The binder covered a mixed patch of hydrophobic and charged side chains, spread over a helix, several strands and their neighboring loops, on N-(5'-phosphoribosyl)anthranilate isomerase from the Terrabacteria group.

Target sequence: MTRIKICGLRTAQDIQVVATLPCSYVGFVFARASRRAITFEQAKTLRKQLLCVCANKHKIAPATVGVFVNEAVDVVAHCLNSGVCDICQLHGVEDENYIARLRKLSDKPCIQALRITSAADVAKAQHSKADYVLLDAGAGDGKSFNWTFAQAMTRPYFLAGGLNSQNVTEAITVLHPFAVDVSSGVEEQGHKSELKMNAFCTAVVNADKASKKEVQHG

Starting 65-residue minibinder: MSDETFEAAFRRLMRESGLSPEIQAEALKVLRDQGGFDLDPNSPYGKEMIYRIADYLAELAELER

The predicted pose of the binder on its target:
């Protein structure tokens, strides 16, 4: 089963929609340069809303992933330990020393995000000491070049970069990632679209059904 | 640290929650429907699910009040 991450949530409406979807992860962006950035106080409020709405629906809420870019390790650890987010995603140039320092300060999981443009990038992802790796294949026109590199992966990974309901089926059937991550691919004019979020999740569920059929007969 | 199975950890959290037997039965059904019992509780994904389940049980306890 391919897990779904929907990143860049900002509003109470985003939470209401996501609570109805079969996603395992939701993302809050804390990088101030991002147009999707929210504050830690906003994230705490949205996370509480998510927990409450999901419990009312008799559903275990998705994990909240805080996305950081080159943030001080103490700040990331504080966010994890105080319940601002459940998981951190390191989407800058954080190195193995940074990850080692973070582990001394928090036992919560971390995702190392890596832009994949070469075999050396794949090797770095394979050897990362993070709990998860995220392969950012998004050149914007992301074609089979970046996906070809991802085929060399032997550890579980999140696939990100330019995914949408039109291309995610092929990504799943070719790459079999642990999870798929989407942000702009489910937006209209910079805002999350309920229609697009539903379409993306439906495409993932349908791709998994097709793969299950092939595995049972192959 | 812990060698308990994922199901054993979940049942312990339910006992500690103070939830009514009816709500505990619903919580167990939710976990089974989401396929959690086969998880390794020492893996990264298993650990995150334990945290998520604890949060879910805490929210159910608030709803009973």
């Amino acid at each position: 089963m391919t897990r779904i991450k929907i990143c860049g949530l900002r509003t109470a409406q985003d939470i209401q929609v996501v609570a109805t979807l079969p996603c395992s992860y939701v993302g809050f962006v804390f990088a101030r340069a991002s147009r999707r950035a929210i504050t830690f106080e906003q994230a705490k409020t949205l996370r509480k809303q998510l927990l409450c709405v999901c419990a009312n629906k008799h559903k275990i809420a998705p994990a909240t992933v805080g996305v950081f870019v080159n943030e001080a390790v103490d700040v990331v650890a504080h966010c994890l330990n105080s319940g601002v987010c459940d998981i951190c995603q390191l989407h800058g140039v954080e190195d193995e020393n940074y990850i080692a320092r973070l582990r001394k300060l928090s036992d919560k999981p971390c995702i190392q995000a890596l832009r994949i443009t070469s075999a050396a990038d794949v090797a770095k992802a394979q050897h990362s000491k993070a709990d998860y790796v995220l392969l950012d294949a998004g050149a914007g026109d992301g074609k089979s070049f970046n996906w070809t590199f991802a085929q060399a992966m032997t550890r579980p990974y999140f696939l990100a970069g330019g995914l949408n309901s039109q291309n995610v089926t092929e990504a799943i059937t070719v790459l079999h990632p642990f999870a798929v991550d989407v942000s702009s691919g489910v937006e209209e004019q910079g805002h999350k679209s309920e229609l697009k979020m539903n379409a993306f999740c439906t495409a993932v569920v349908n791709a998994d059904k097709a793969s299950k059929k092939e595995v049972q007969h192959g | 640290m812990s060698d308990e199975t994922f199901e054993a950890a979940f049942r312990r959290l339910m006992r500690e929650s103070g939830l009514s037997p009816e709500i505990q039965a619903e919580a167990l059904k939710v976990l089974r429907d989401q396929g959690g019992f086969d998880l390794d509780p020492n893996s990264p994904y298993g650990k995150e699910m334990i945290y998520r389940i604890a949060d879910y049980l805490a929210e159910l306890a608030e709803l009973e009040r």

All structures and effects described here came from a structural model and remain unverified predictions. Each variant was made from, and compared with, the baseline, meaning the best design so far.

The first edit, Y45E, replaced a tyrosine in the binder's third helix that lay against target Arg3 and hydrogen-bonded through its backbone to target Tyr132. The variant was predicted to bind more tightly and became the baseline. Glu45 kept that bond, touched target Phe178 and formed a salt bridge with Arg3, a charge pairing that probably explained the gain.

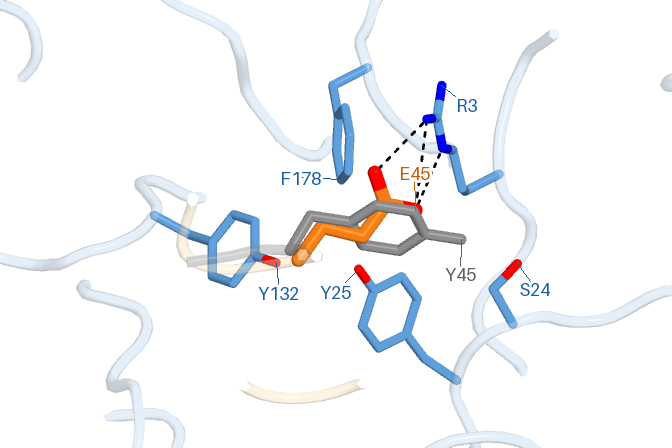
Y45E, with the old side chain gray, the new one orange, and target residues including Arg3, Tyr132 and Phe178 blue. These views use one predicted model apiece and draw its polar contacts as dashes; the discussion ignores those that don't recur across predictions.

E48T shortened a glutamate that hydrogen-bonded to target Tyr25 and Tyr132. The edit was predicted to be tolerated, without gain, and was not kept. Thr48 rested against target Ile87, perhaps offsetting the lost bonds with nonpolar contact.

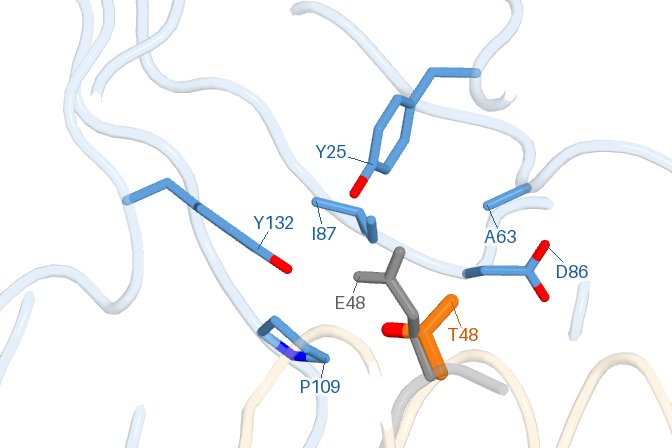
E48T beside target Tyr25, Ile87 and Tyr132.

E48W swapped the same tyrosine-bonding glutamate for tryptophan. Predicted affinity was lower. The ring still bonded to both tyrosines and reached target Ala63, Ile87 and Pro109, but binder Arg52 lost its packing against target Pro62 and Ala63. The added bulk may have disturbed its neighbors.

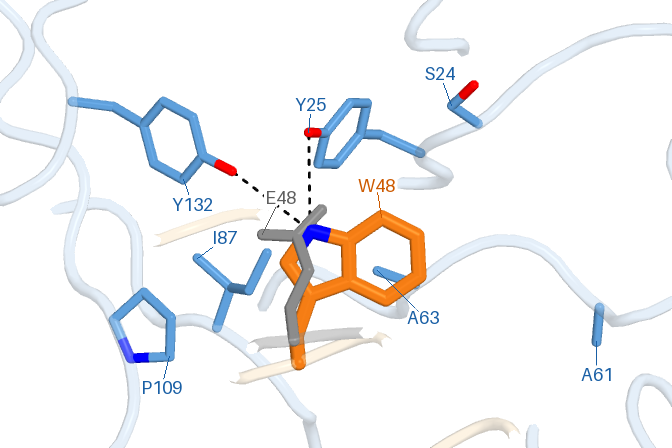
E48W among target Tyr25, Ala63, Ile87 and Pro109.

E45N, R52V and Y56V came together. Binder Glu45 had paired with target Arg3, Arg52 had lain along target Ile60 to Ala63, and Tyr56 had covered target Ala55, Lys59 and Ile60. The variant scored far below the baseline and could not be placed reliably. Losing a salt bridge and two large side chains plausibly stripped away too much interface, though no single edit could be blamed.

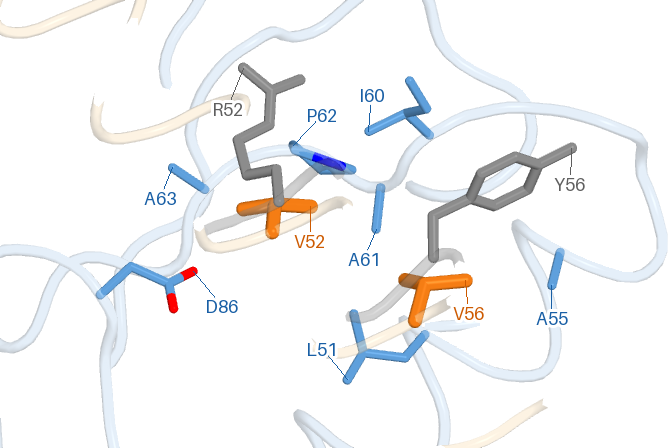
R52V and Y56V laid onto the earlier pose, near target Ala55, Ile60 and Pro62.

P44H replaced a proline that sat against target Asp131 and Tyr132. It was predicted to be damaging. Histidine touched the same pair, while binder Tyr51 lost contact with target Lys108. Proline's rigid ring may have helped position this end of the helix.

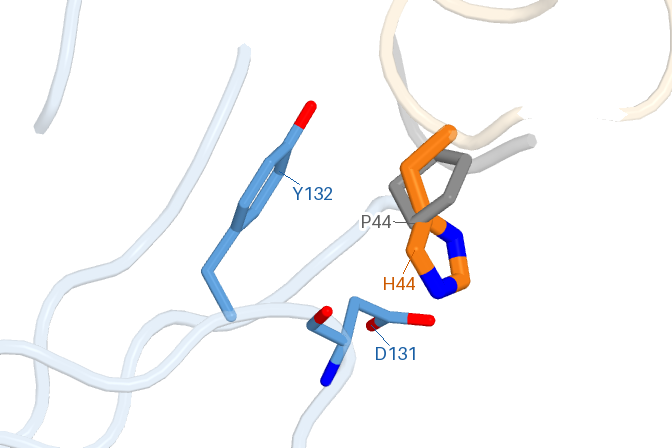
P44H beside target Asp131 and Tyr132.

The next variant combined V30K, M49F, E59D and L63W. Binder Val30 had touched target His58 to Ile60, and Met49 had shared Ile60. Along the target helix, binder Glu59 had met Lys48 and Leu51, and binder Leu63 had met Ala55 and Asn56. Predicted affinity was far lower, and no dependable pose emerged. Added charge or bulk at snug nonpolar contacts was one possible cause.

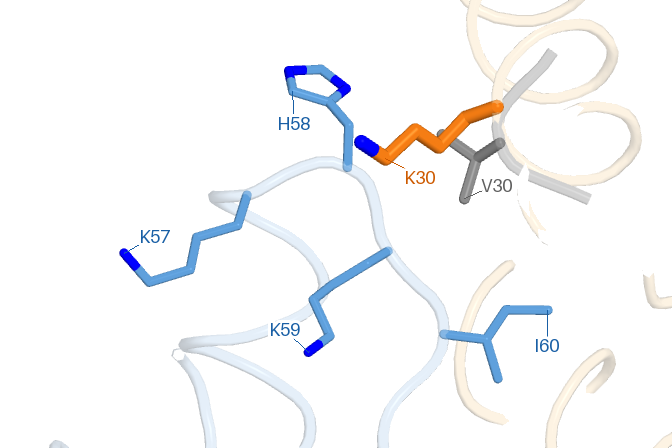
V30K near target His58, Lys59 and Ile60.

L28A, K47R, E48T and E62K followed. Binder Leu28 and Lys47 had no lasting target contacts, Glu48 bonded to the two target tyrosines, and Glu62 paired with target Lys48. This variant scored above the baseline, and all four edits were carried forward. Binder Arg47 grazed target Asp107, Pro109 and Asp131, Thr48 made only light contacts, and Ala28 and Lys62 made no steady ones. Binder Arg52 gained a salt bridge to target Asp86. Arginines near these acids may have helped, but no edit could be singled out.

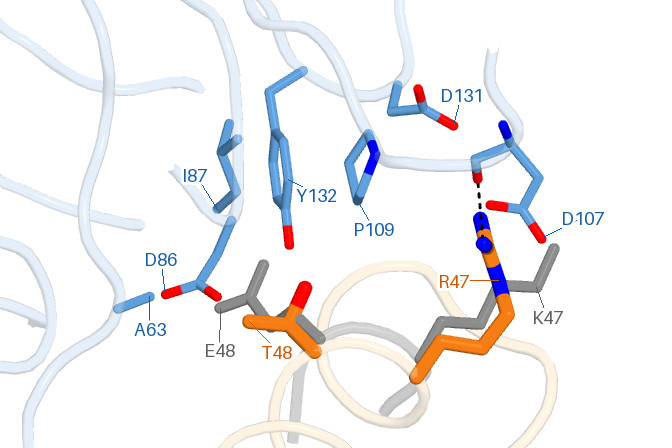
E48T and K47R near target Ile87, Asp107, Pro109 and Asp131.

V30A, L31I, Q34F and E45K altered three second-helix residues touching target Ile60, along with the glutamate paired with target Arg3. The variant was predicted to bind more weakly. Its pose shifted, bringing binder Phe34 to target Tyr25 and Ile87, and binder Lys45 to target Asp131 and Tyr132. Charge reversal near Arg3 and a looser hold on Ile60 could both have contributed.

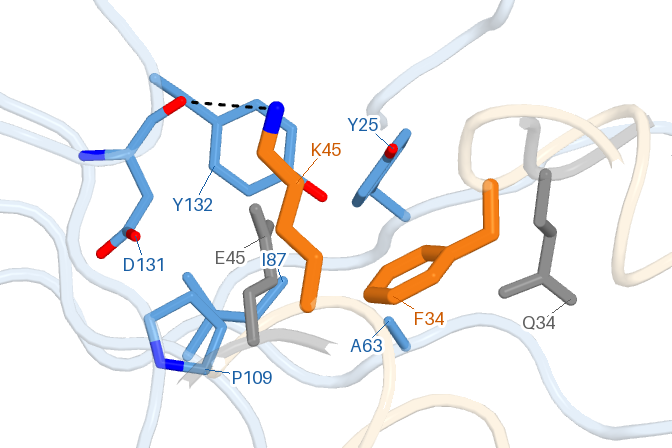
E45K and Q34F near target Tyr25, Ile87 and Asp131, with the old binder laid onto the new pose.

F6A, M14I and G46Y changed positions with no steady target contact. Predicted affinity was higher, making this the new baseline. The new residues also stayed off the target, so their contacts did not explain the gain. An indirect effect was possible, since binder Thr48 settled against target Ile87 and binder Arg52 returned from target Asp86 to Ala61 and Pro62.

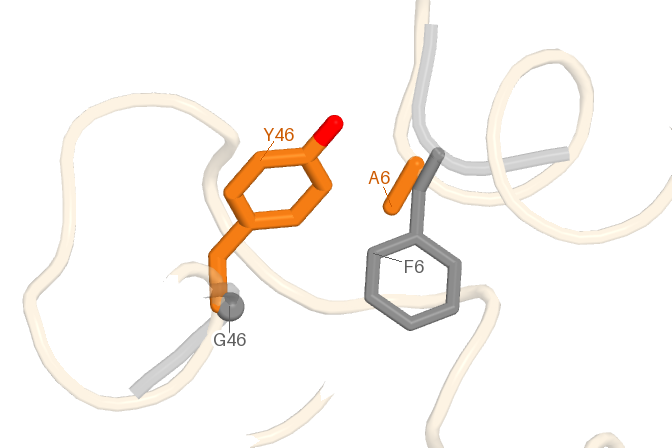
F6A and G46Y, with no target residue close enough to draw.

E59K reversed the charge of a glutamate lying against target Leu51 and Ala55. The variant scored below the baseline, although lysine kept both contacts. Repulsion from nearby target Lys48 was a plausible cause.

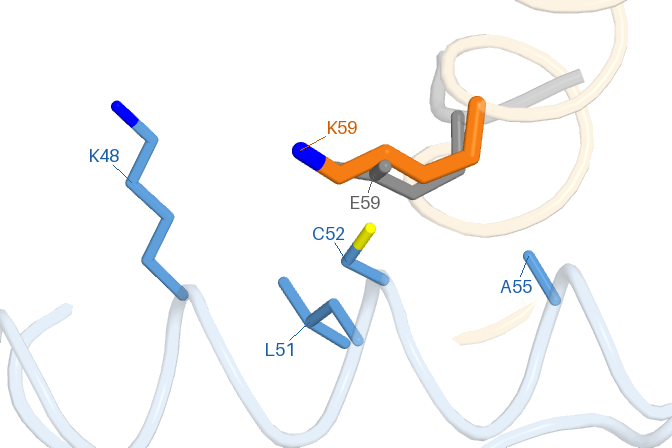
E59K near target Lys48, Leu51 and Ala55.

D33E lengthened a second-helix aspartate that had no regular partner on the target. Predicted affinity was essentially unchanged, and the baseline stood. Glutamate found no partner either, consistent with a conservative edit outside the interface.

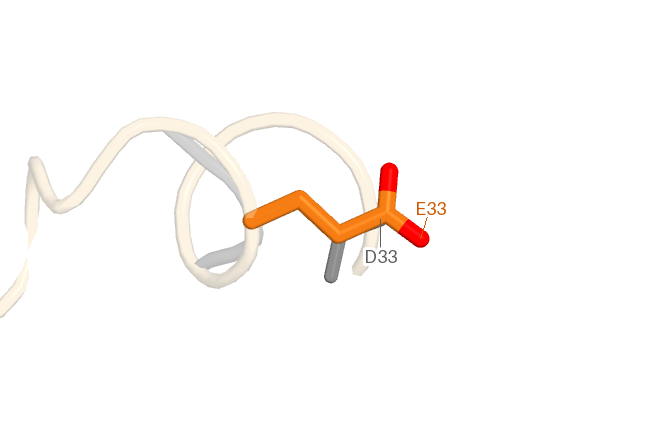
D33E, with no target residue within drawing distance.

Another variant joined F10R, E45Y, T48A and D55S. Binder Phe10 lay off the interface, whereas Glu45 paired with target Arg3, Thr48 touched target Ile87, and Asp55 formed a salt bridge with target Arg47. The set was predicted to be severely damaging and gave no trustworthy pose. Removing two salt bridges may have been costly, and replacing phenylalanine with a charge might have unsettled the binder's fold.

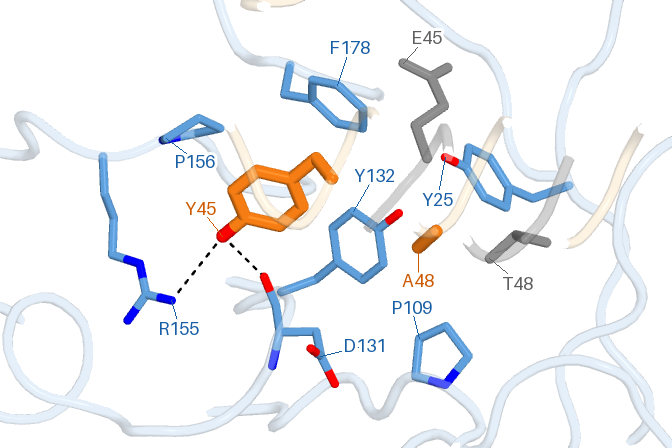
E45Y and T48A near target Tyr25, Tyr132 and Phe178.

E45Y and D55S were then combined with L13M and E59V. Besides the same two salt bridges, this affected binder Leu13, away from the target, and Glu59, against target Leu51 and Ala55. The variant was predicted to bind more weakly. Tyr45 hydrogen-bonded to target Ser24, Ser55 did so to target Arg47, and Val59 touched target Leu51 and Cys52. Neutral contacts apparently substituted poorly for charge pairs, although the edits were not separated.

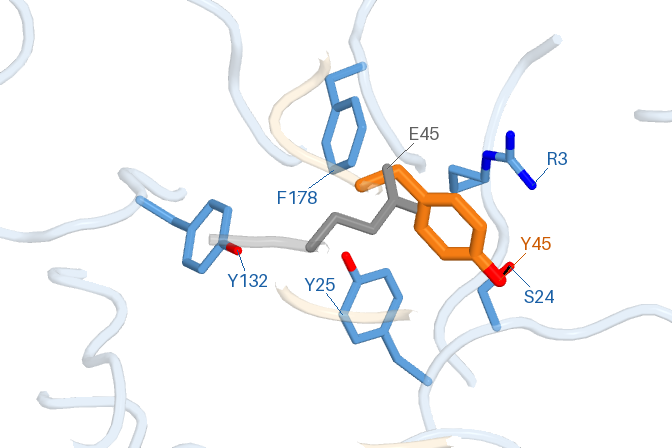
E45Y among target Arg3, Ser24, Tyr25 and Phe178.

K62E restored glutamate where the binder's lysine had no steady partner. It scored level with the baseline and was not adopted. Binder Glu62 and Glu59 both formed salt bridges with target Lys48, perhaps too exposed to water to add much.

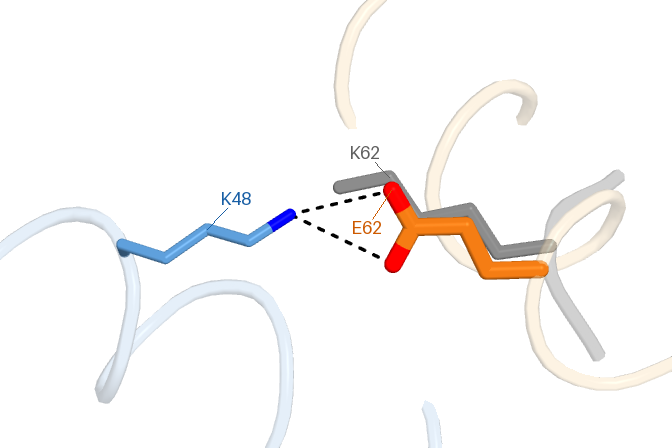
K62E beside target Lys48.

T48E reverted the threonine resting on target Ile87. The edit was predicted to be tolerated but brought no advantage, so threonine stayed. Glutamate regained its bonds to target Tyr25 and Tyr132, which may only have repaid the cost of taking its charge out of water.

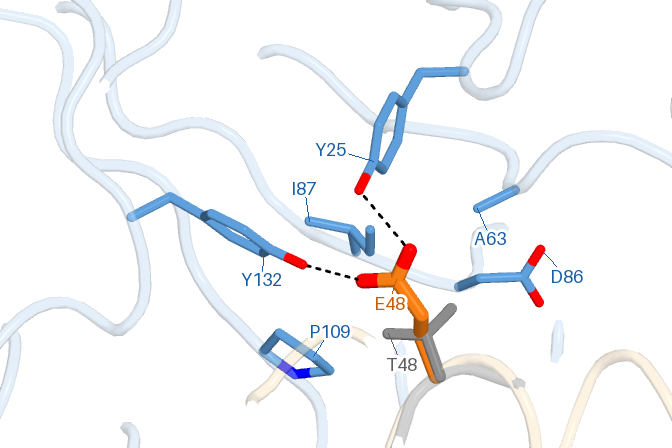
T48E near target Tyr25, Ile87 and Tyr132.

L31D, P44W and Y51Q replaced a leucine on target Ile60, a proline on target Pro109, Asp131 and Tyr132, and a tyrosine on target Lys108. Predicted affinity was lower. Asp31 made a backbone hydrogen bond with target His58, Trp44 reached target Pro156, and Gln51 had no lasting contact. The new interactions probably failed to make up for lost packing.

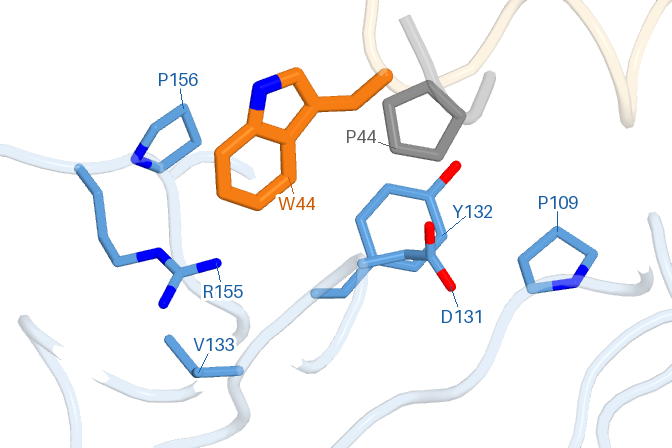
P44W near target Pro109, Asp131, Tyr132 and Pro156.

The best design carried F6A, M14I, L28A, Y45E, G46Y, K47R, E48T and E62K. It scored far above the start, with a confidently modelled interface.

Final sequence: MSDETAEAAFRRLIRESGLSPEIQAEAAKVLRDQGGFDLDPNSPEYRTMIYRIADYLAELAKLER

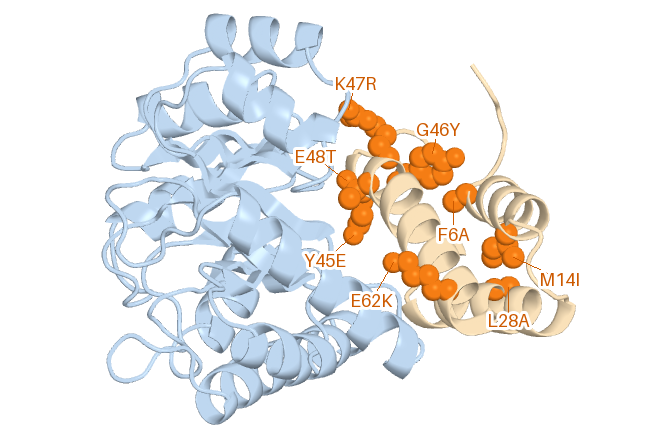
The final complex, with the target pale blue, the binder pale orange and side chains that differ from the start as orange spheres.

Overall, the predictions favored a binder whose third helix matched the target's charges. The clearest case was Glu45 facing target Arg3. Binder Asp55 facing target Arg47, and binder Arg47 paired with target Asp131 in the final model, had support only from combined edits. The favored design also surrounded target Ile60 with binder Val30, Leu31, Gln34, Met49, Arg52 and Tyr56, and laid Tyr51 against target Lys108. Proline was preferred at binder position 44, while threonine and glutamate served equally at 48. The predictions argued against histidine at 44, tryptophan at 48, lysine at 59, and giving up the Arg3 salt bridge or the packing around Ile60, even in exchange for new contacts elsewhere.